Biochemist: A tyrosine stands out on our target, a bacterial OmpA family protein, because it meets both the second and third helices of the starting minibinder.

The target sequence is: MNSEKLANGSSQIIIDLLDYLTNNPKIKIEIHGNICCNPNTNDVKLSYRRAKYIFDYLIKNGIATSRLGYHGYGSANPIYKIPEKSYQEELANRRVEILIIEK

The starting binder is: NWILEKLALVESWTDEDFPEPVRERFRRVRELFRERERLKRQGESELIIEFVEMDIRDSWNDFQNALARERAREAAERQQ

A model of the two together, with the target as the first chain:
Amino acid sequence: MNSEKLANGSSQIIIDLLDYLTNNPKIKIEIHGNICCNPNTNDVKLSYRRAKYIFDYLIKNGIATSRLGYHGYGSANPIYKIPEKSYQEELANRRVEILIIEK
Amino acid sequence: NWILEKLALVESWTDEDFPEPVRERFRRVRELFRERERLKRQGESELIIEFVEMDIRDSWNDFQNALARERAREAAERQQ
Repeated sequence: MNSEKLANGSSQIIIDLLDYLTNNPKIKIEIHGNICCNPNTNDVKLSYRRAKYIFDYLIKNGIATSRLGYHGYGSANPIYKIPEKSYQEELANRRVEILIIEK
Repeated sequence: NWILEKLALVESWTDEDFPEPVRERFRRVRELFRERERLKRQGESELIIEFVEMDIRDSWNDFQNALARERAREAAERQQ
């Protein structure tokens, strides 16, 4: 599992992530937050808000801090060009990606 | 409580109350509130609930912005 993406409201994926990390104790991940809509790639605060929330959730549920990283990329890595052409494109850009960096 | 106030409003509305660009954003808000209520009934942790509430706030803003744009468009048409 090299990369997974979380859509807005996808709480089950977060629950599954905790289970996966708990059952695979050598795995380390990075949590990458992304926003839609704003083409200013220097505005990263909103993008890591969700990533930080997932990070905090995993810590509180027993995952060692040394196994976790998180970053906000603002709008630097959009799936769809900004300005987006539909709400569905906006929701796709507004996402968190989970990257496995060590197995 | 902001979440409970907006929940009550959302429960009182249907898709037919809104034109299509606003309607799709309303559906997203409603979906997220339904997810929040499901998670509460299942006894999920407060942290998971708070994550969904973050999504609700963002989707509410999307919905309100779409509604404001529609109202502005309608007002501009009346000025013609």

What else does the binder touch?

Structural biologist: Its third helix lays hydrophobic side chains against target I14, I15, Y53, I54 and Y57, then offers aspartates to target R49, R50 and R94, near that tyrosine, Y87. All structures and binding effects here are model predictions, with no experiment behind them. Each trial is compared with the reference, the best design so far.

Biochemist: What do the binder replacements L47->D and D62->E do together?

Structural biologist: They are computed to be strongly unfavorable. In the reference, L47 rests on target Y57 and K60, while D62 hydrogen-bonds to Y87 and forms a salt bridge with R94. The variant has no reliable placement. Either the lost hydrophobic surface or the longer acid could be responsible.

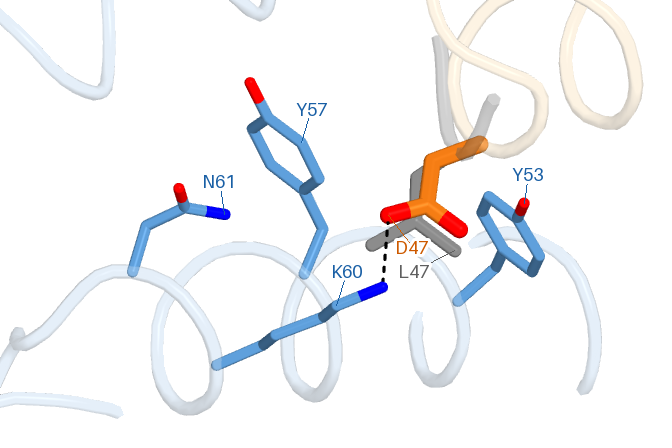
L47->D is shown near target Y53, Y57, K60 and N61, with the old side chain gray, the new one orange and target residues blue. These views use one predicted model apiece and draw its polar contacts as dashes; the description keeps to bonds found in a majority of the models.

Biochemist: And R25->M with L32->R, on the second helix?

Structural biologist: That pair comes out behind in the prediction, with an uncertain binding mode. R25 lies against target Y87 and pairs with E90, a charge interaction methionine cannot make. L32 has no persistent contact, but its replacement may also matter.

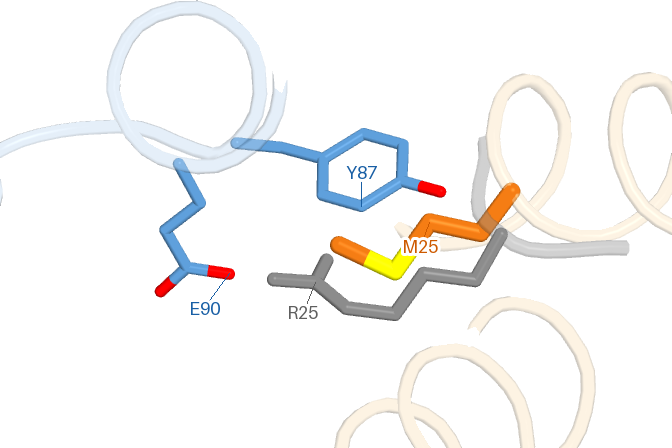
R25->M is shown beside target Y87 and E90.

Biochemist: How about L32->I with I48->K?

Structural biologist: This is predicted to be deleterious, and the model cannot settle on a complex. I48 sits against target I14, I15 and Y57. Burying a lysine there would plausibly be costly, though the milder replacement at 32 is not tested separately.

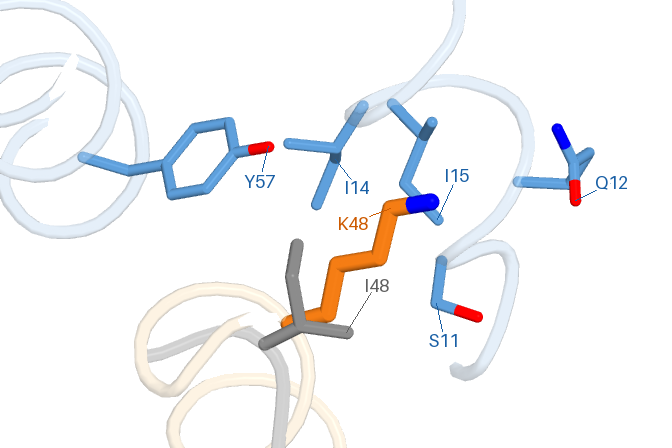
I48->K, overlaid on the reference pose, is shown with target S11, Q12, I14, I15 and Y57.

Biochemist: Suppose we take R25->K and E35->D.

Structural biologist: The prediction puts them far behind, without a dependable pose. Both keep their charge but lose reach, which could disturb the pairing of binder R25 with target E90 or the hydrogen bond from binder E35 to target S11.

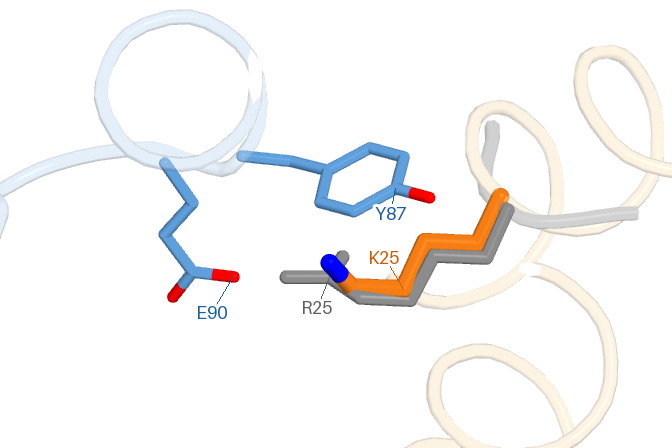
R25->K, overlaid on the reference pose, is shown with target Y87 and E90.

Biochemist: What about R25->W, along with S45->V in the loop?

Structural biologist: The computed effect is heavily unfavorable, and placement is again uncertain. Tryptophan offers a ring to target Y87 but no charge for E90. S45 has no lasting contact in this reference, although valine could alter the loop.

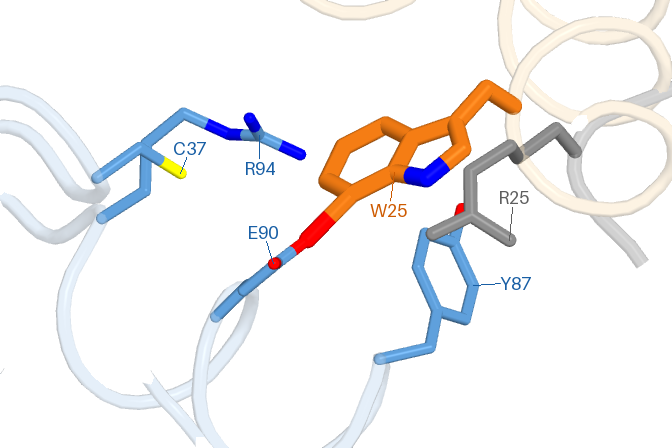
R25->W is shown among target C37, Y87, E90 and R94.

Biochemist: And R25->K by itself?

Structural biologist: Alone, it is predicted to be severely deleterious, leaving no trustworthy pose. Positive charge is therefore insufficient here. I infer that arginine's flat, far-reaching guanidinium group suits target Y87 and E90, which would also fit the methionine and tryptophan variants.

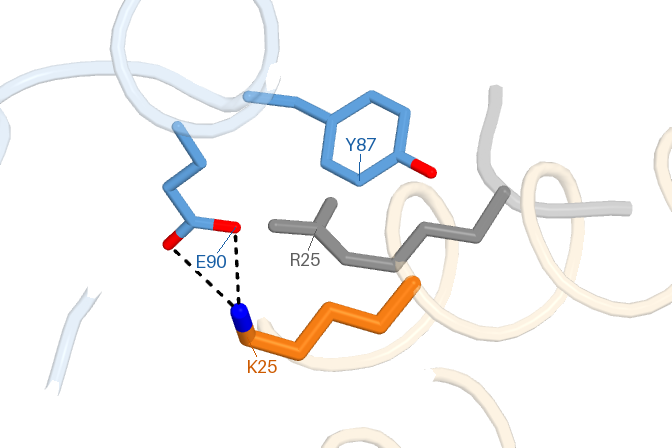
The lone R25->K replacement is shown with target Y87 and E90.

Biochemist: How do L47->E and I48->N fare?

Structural biologist: They come out far behind in the prediction. The original pair covers target I14, I15, Y57 and K60, and the variant finds no convincing position. Polar groups probably cover that largely nonpolar patch poorly, though I cannot divide the effect between them.

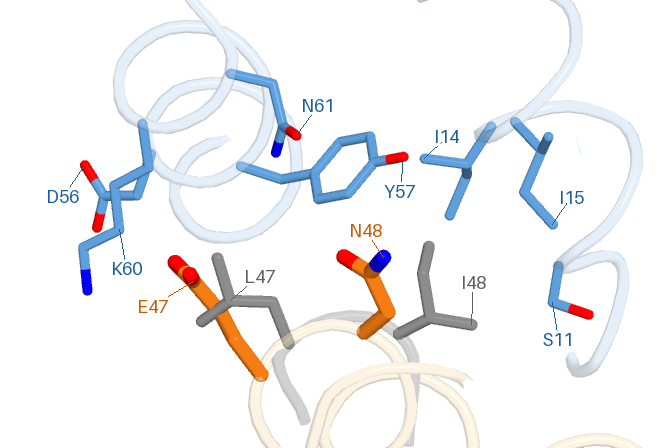
L47->E and I48->N, overlaid on the reference pose, are shown with target S11, I14, I15, D56, Y57, K60 and N61.

Biochemist: What does reversing a charge with E35->K do?

Structural biologist: It is predicted to be neutral. The hydrogen bond to target S11 goes, and lysine only grazes G9, S10 and S11. Elsewhere, binder E24 gains a hydrogen bond to Q88, R28 meets L91 and F51 meets G9, perhaps compensating. The reference stays unchanged.

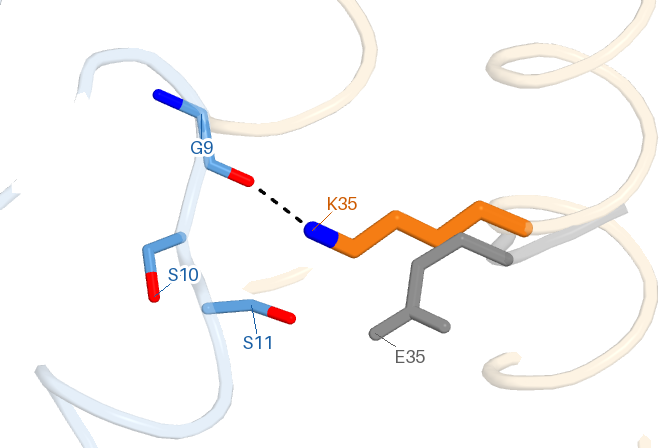
E35->K is shown beside target G9, S10 and S11.

Biochemist: What happens with R38->Y and D58->N?

Structural biologist: They are computed to be unfavorable. Position 38 makes no stable contact either way. D58 forms salt bridges with target R49 and R50, whereas neutral asparagine merely brushes L46 and R94. Other contacts shift too, but lost charge pairing is the likeliest cause.

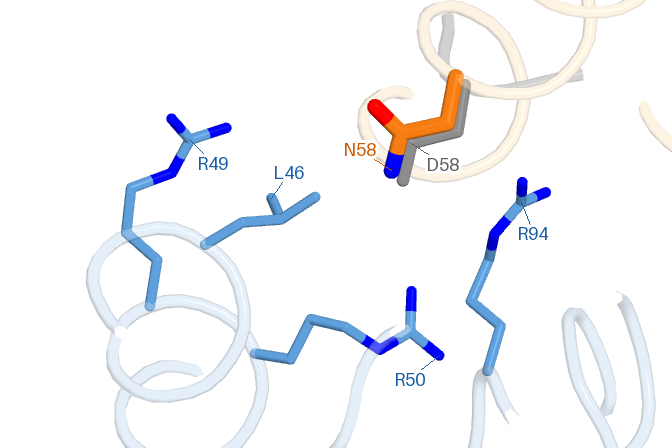
D58->N is shown with target L46, R49, R50 and R94.

Biochemist: And D62->E on its own?

Structural biologist: The prediction places it far behind, with no reliable complex. Aspartate engages target Y87 and R94, and one extra methylene presumably misplaces the carboxylate. This replacement could explain the first trial by itself, so that trial says little about position 47.

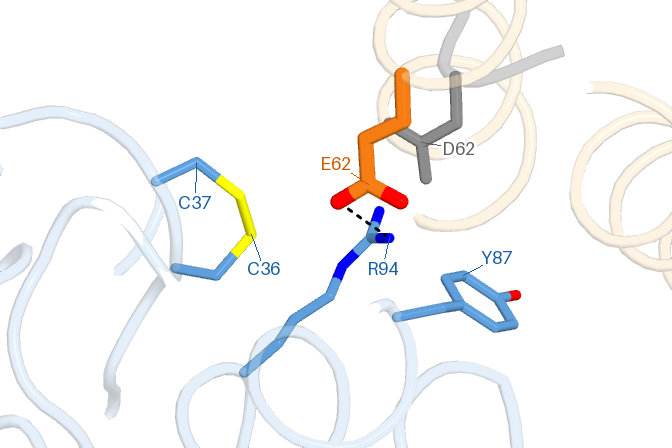
D62->E is shown with target C36, C37, Y87 and R94.

Biochemist: What does L39->F bring?

Structural biologist: Its computed effect is negligible. Leucine only skims target S11, while phenylalanine rests on S11 and Q12, and binder F51 also reaches S11. Extra contact with this polar edge apparently adds little, and leucine stays.

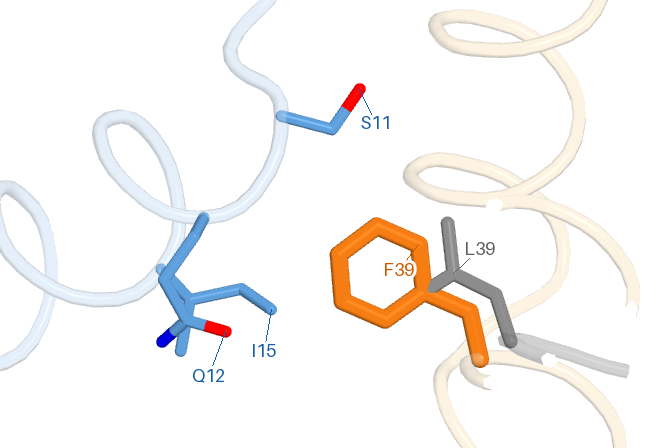
L39->F is shown near target S11, Q12 and I15.

Biochemist: And another aromatic replacement, R28->F?

Structural biologist: That one is predicted to be deleterious. Arginine lies against target Y87, and the ring adds N8 and L91. However, binder E50 loses its hydrogen bond to Y53, F51 loses contact with Y53, D58 loses its bridge to R49, and D62 approaches the like-charged E90. The local gain seems to unsettle the wider interface.

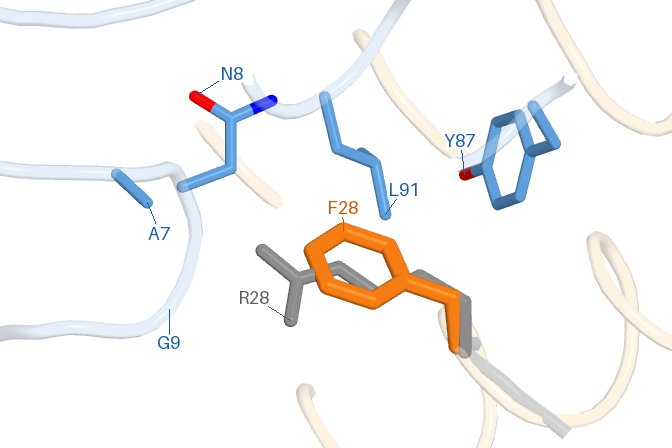
R28->F is shown with target A7, N8, G9, Y87 and L91.

Biochemist: What about I48->L?

Structural biologist: It comes out ahead in the prediction and becomes the reference. Leucine keeps target I14, I15 and Y57 and adds S11. Binder E35 gains contact with G9 and a hydrogen bond to the S11 backbone, and L39 settles against S11. Leucine's different branching may seat this end better, outweighing the lost links from binder R25, E50 and D58 to target E90, Y53 and R49, respectively.

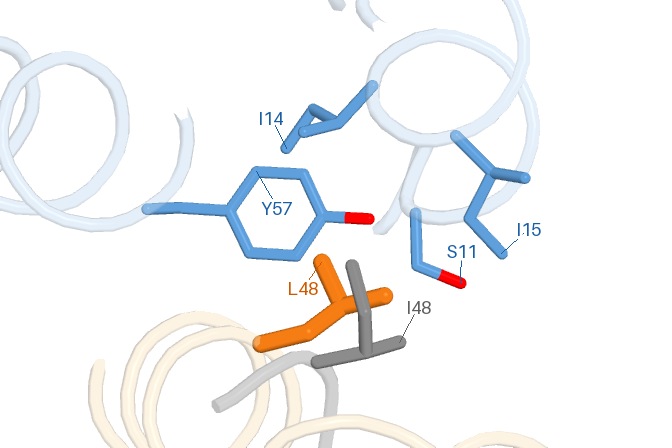
I48->L is shown with target S11, I14, I15 and Y57.

Biochemist: On that background, how do S45->D and D55->E fare?

Structural biologist: They are computed to be strongly favorable, and both enter the reference. S45 touches target Y57; aspartate keeps that contact and adds a salt bridge to K60 and a hydrogen bond to N61. At 55, glutamate retains the bridge to R50 and trades a hydrogen bond with the G9 backbone for one with N8. Binder R25 regains E90, while D62 lets go of Y87. Both acids suit their positive neighbors, but neither can be credited alone.

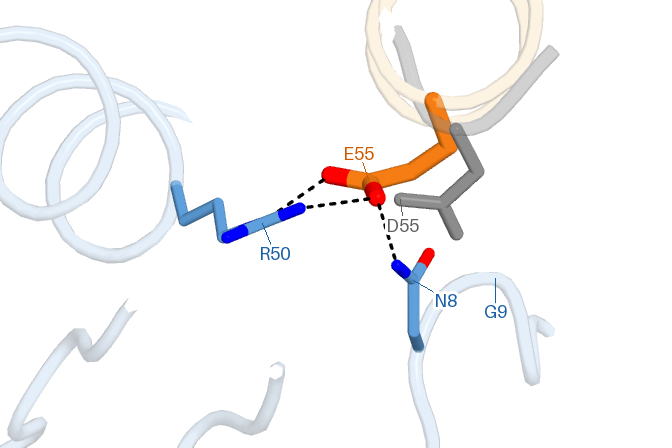
D55->E is shown with target N8, G9 and R50.

Biochemist: What follows from E55->Y?

Structural biologist: The variant falls behind in the prediction. Tyrosine lies against target N8, G9, R50 and R94, but gives up the R50 salt bridge and the N8 hydrogen bond. Among other shifts, binder R25 loses its bridge to E90. Bulk seems a poor substitute for charge beside R50.

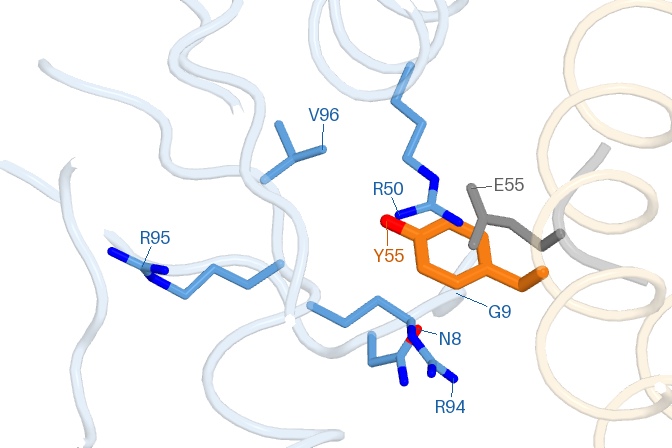
E55->Y is shown with target N8, G9, R50, R94, R95 and V96.

Biochemist: And T14->S with W60->F?

Structural biologist: Together they are predicted to be neutral, and are not kept. Neither binder position, in a loop and the third helix respectively, holds a contact with the target before or after.

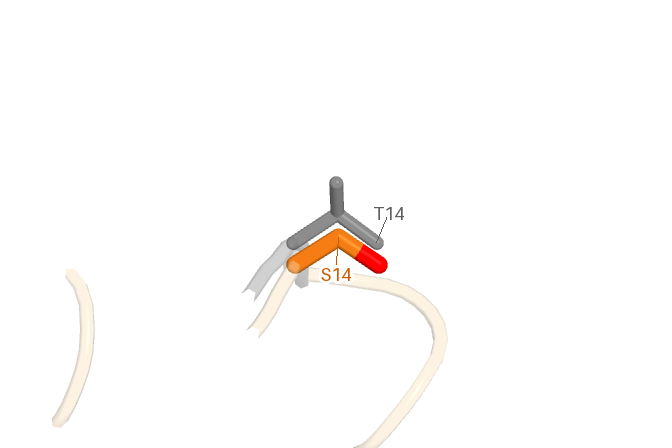
T14->S is shown with no target residue near enough to draw.

Biochemist: What does E24->L change?

Structural biologist: The prediction comes out about level. Leucine leans on target Y87 just as glutamate does, suggesting that this contact needs no charge. Binder E55 loses some packing against N8, and the reference stands.

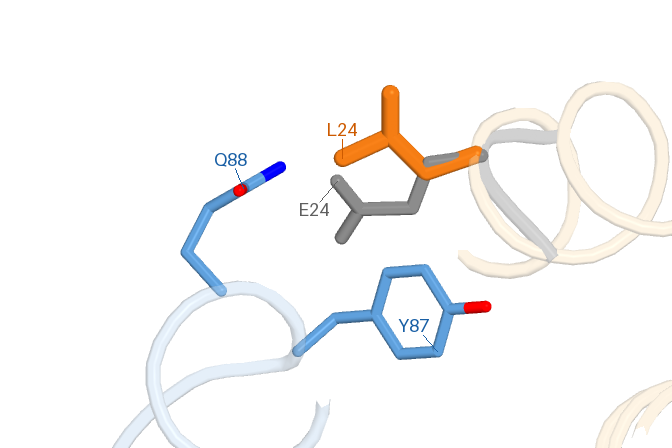
E24->L is shown beside target Y87 and Q88.

Biochemist: How about A8->G with E44->R?

Structural biologist: The computed result is essentially unchanged, so neither is adopted. Position 8, in the first helix, makes no consistent contact. In the loop, arginine rests on target I15, which glutamate hardly reaches, while binder E55 loses its hydrogen bond to N8. These small changes may cancel.

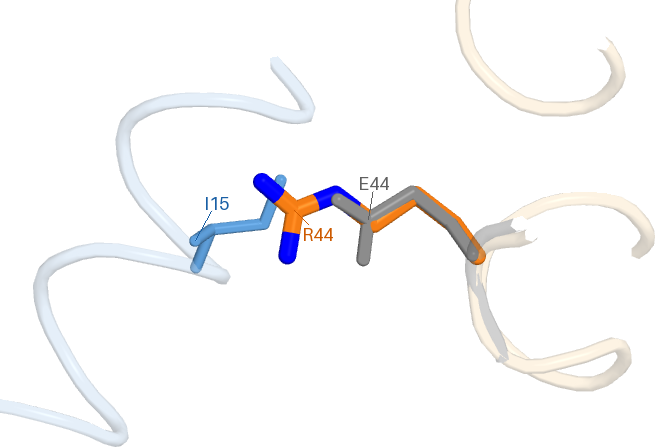
E44->R is shown next to target I15.

Biochemist: And L39->E?

Structural biologist: It is computed to be unfavorable. Glutamate hydrogen-bonds to target S11 where leucine packs against it. Binder L32 and E35 lose their packing on G9 and S11, and D45 loses its hydrogen bond to N61. Since phenylalanine is tolerated in the earlier background, nonpolar cover probably suits this position better.

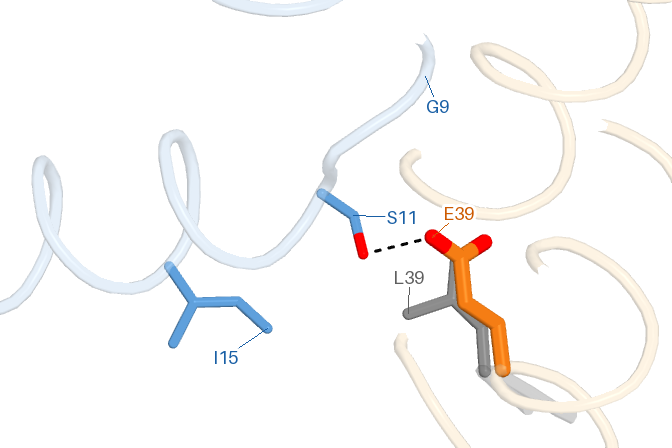
L39->E is shown with target G9, S11 and I15.

Biochemist: Which design is best overall?

Structural biologist: The one carrying S45->D, I48->L and D55->E. It comes out far ahead of the start in the prediction, with a confidently modelled interface.

Its sequence is: NWILEKLALVESWTDEDFPEPVRERFRRVRELFRERERLKRQGEDELLIEFVEMEIRDSWNDFQNALARERAREAAERQQ

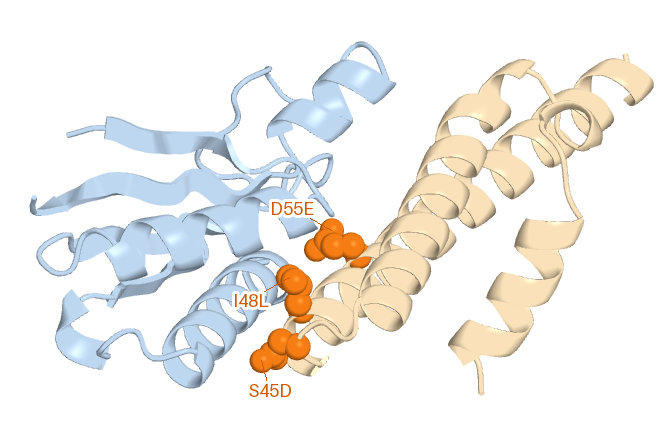
The final complex is shown with the target pale blue, the binder pale orange and side chains that differ from the start as orange spheres.

Biochemist: So what does this target want from a binder?

Structural biologist: The predictions favor a hydrophobic center flanked by well-placed charges. Binder L47, L48, F51 and M54 cover the surface around target I14, I15, Y53, I54 and Y57, with leucine preferred over isoleucine at 48. F51 and M54 are never replaced, so their role rests on contacts alone.

Around that center, the favored design puts acids against the target's positive residues: D45 at K60, E55 at R50, D58 at R50 and R94, and D62 at R94. On the second helix, arginine is favored at 25, facing Y87 and E90, and a nonpolar side chain at 39, facing S11. Positions 24 and 35 look more tolerant.

The predictions argue against lysine at 25, glutamate at 39 or 62, phenylalanine at 28 and tyrosine at 55. From paired replacements, they also caution against polar residues at 47 and 48 and against neutralizing D58. Keeping a charge or adding contacts is no guarantee of better predicted binding, because side-chain length and shape matter too.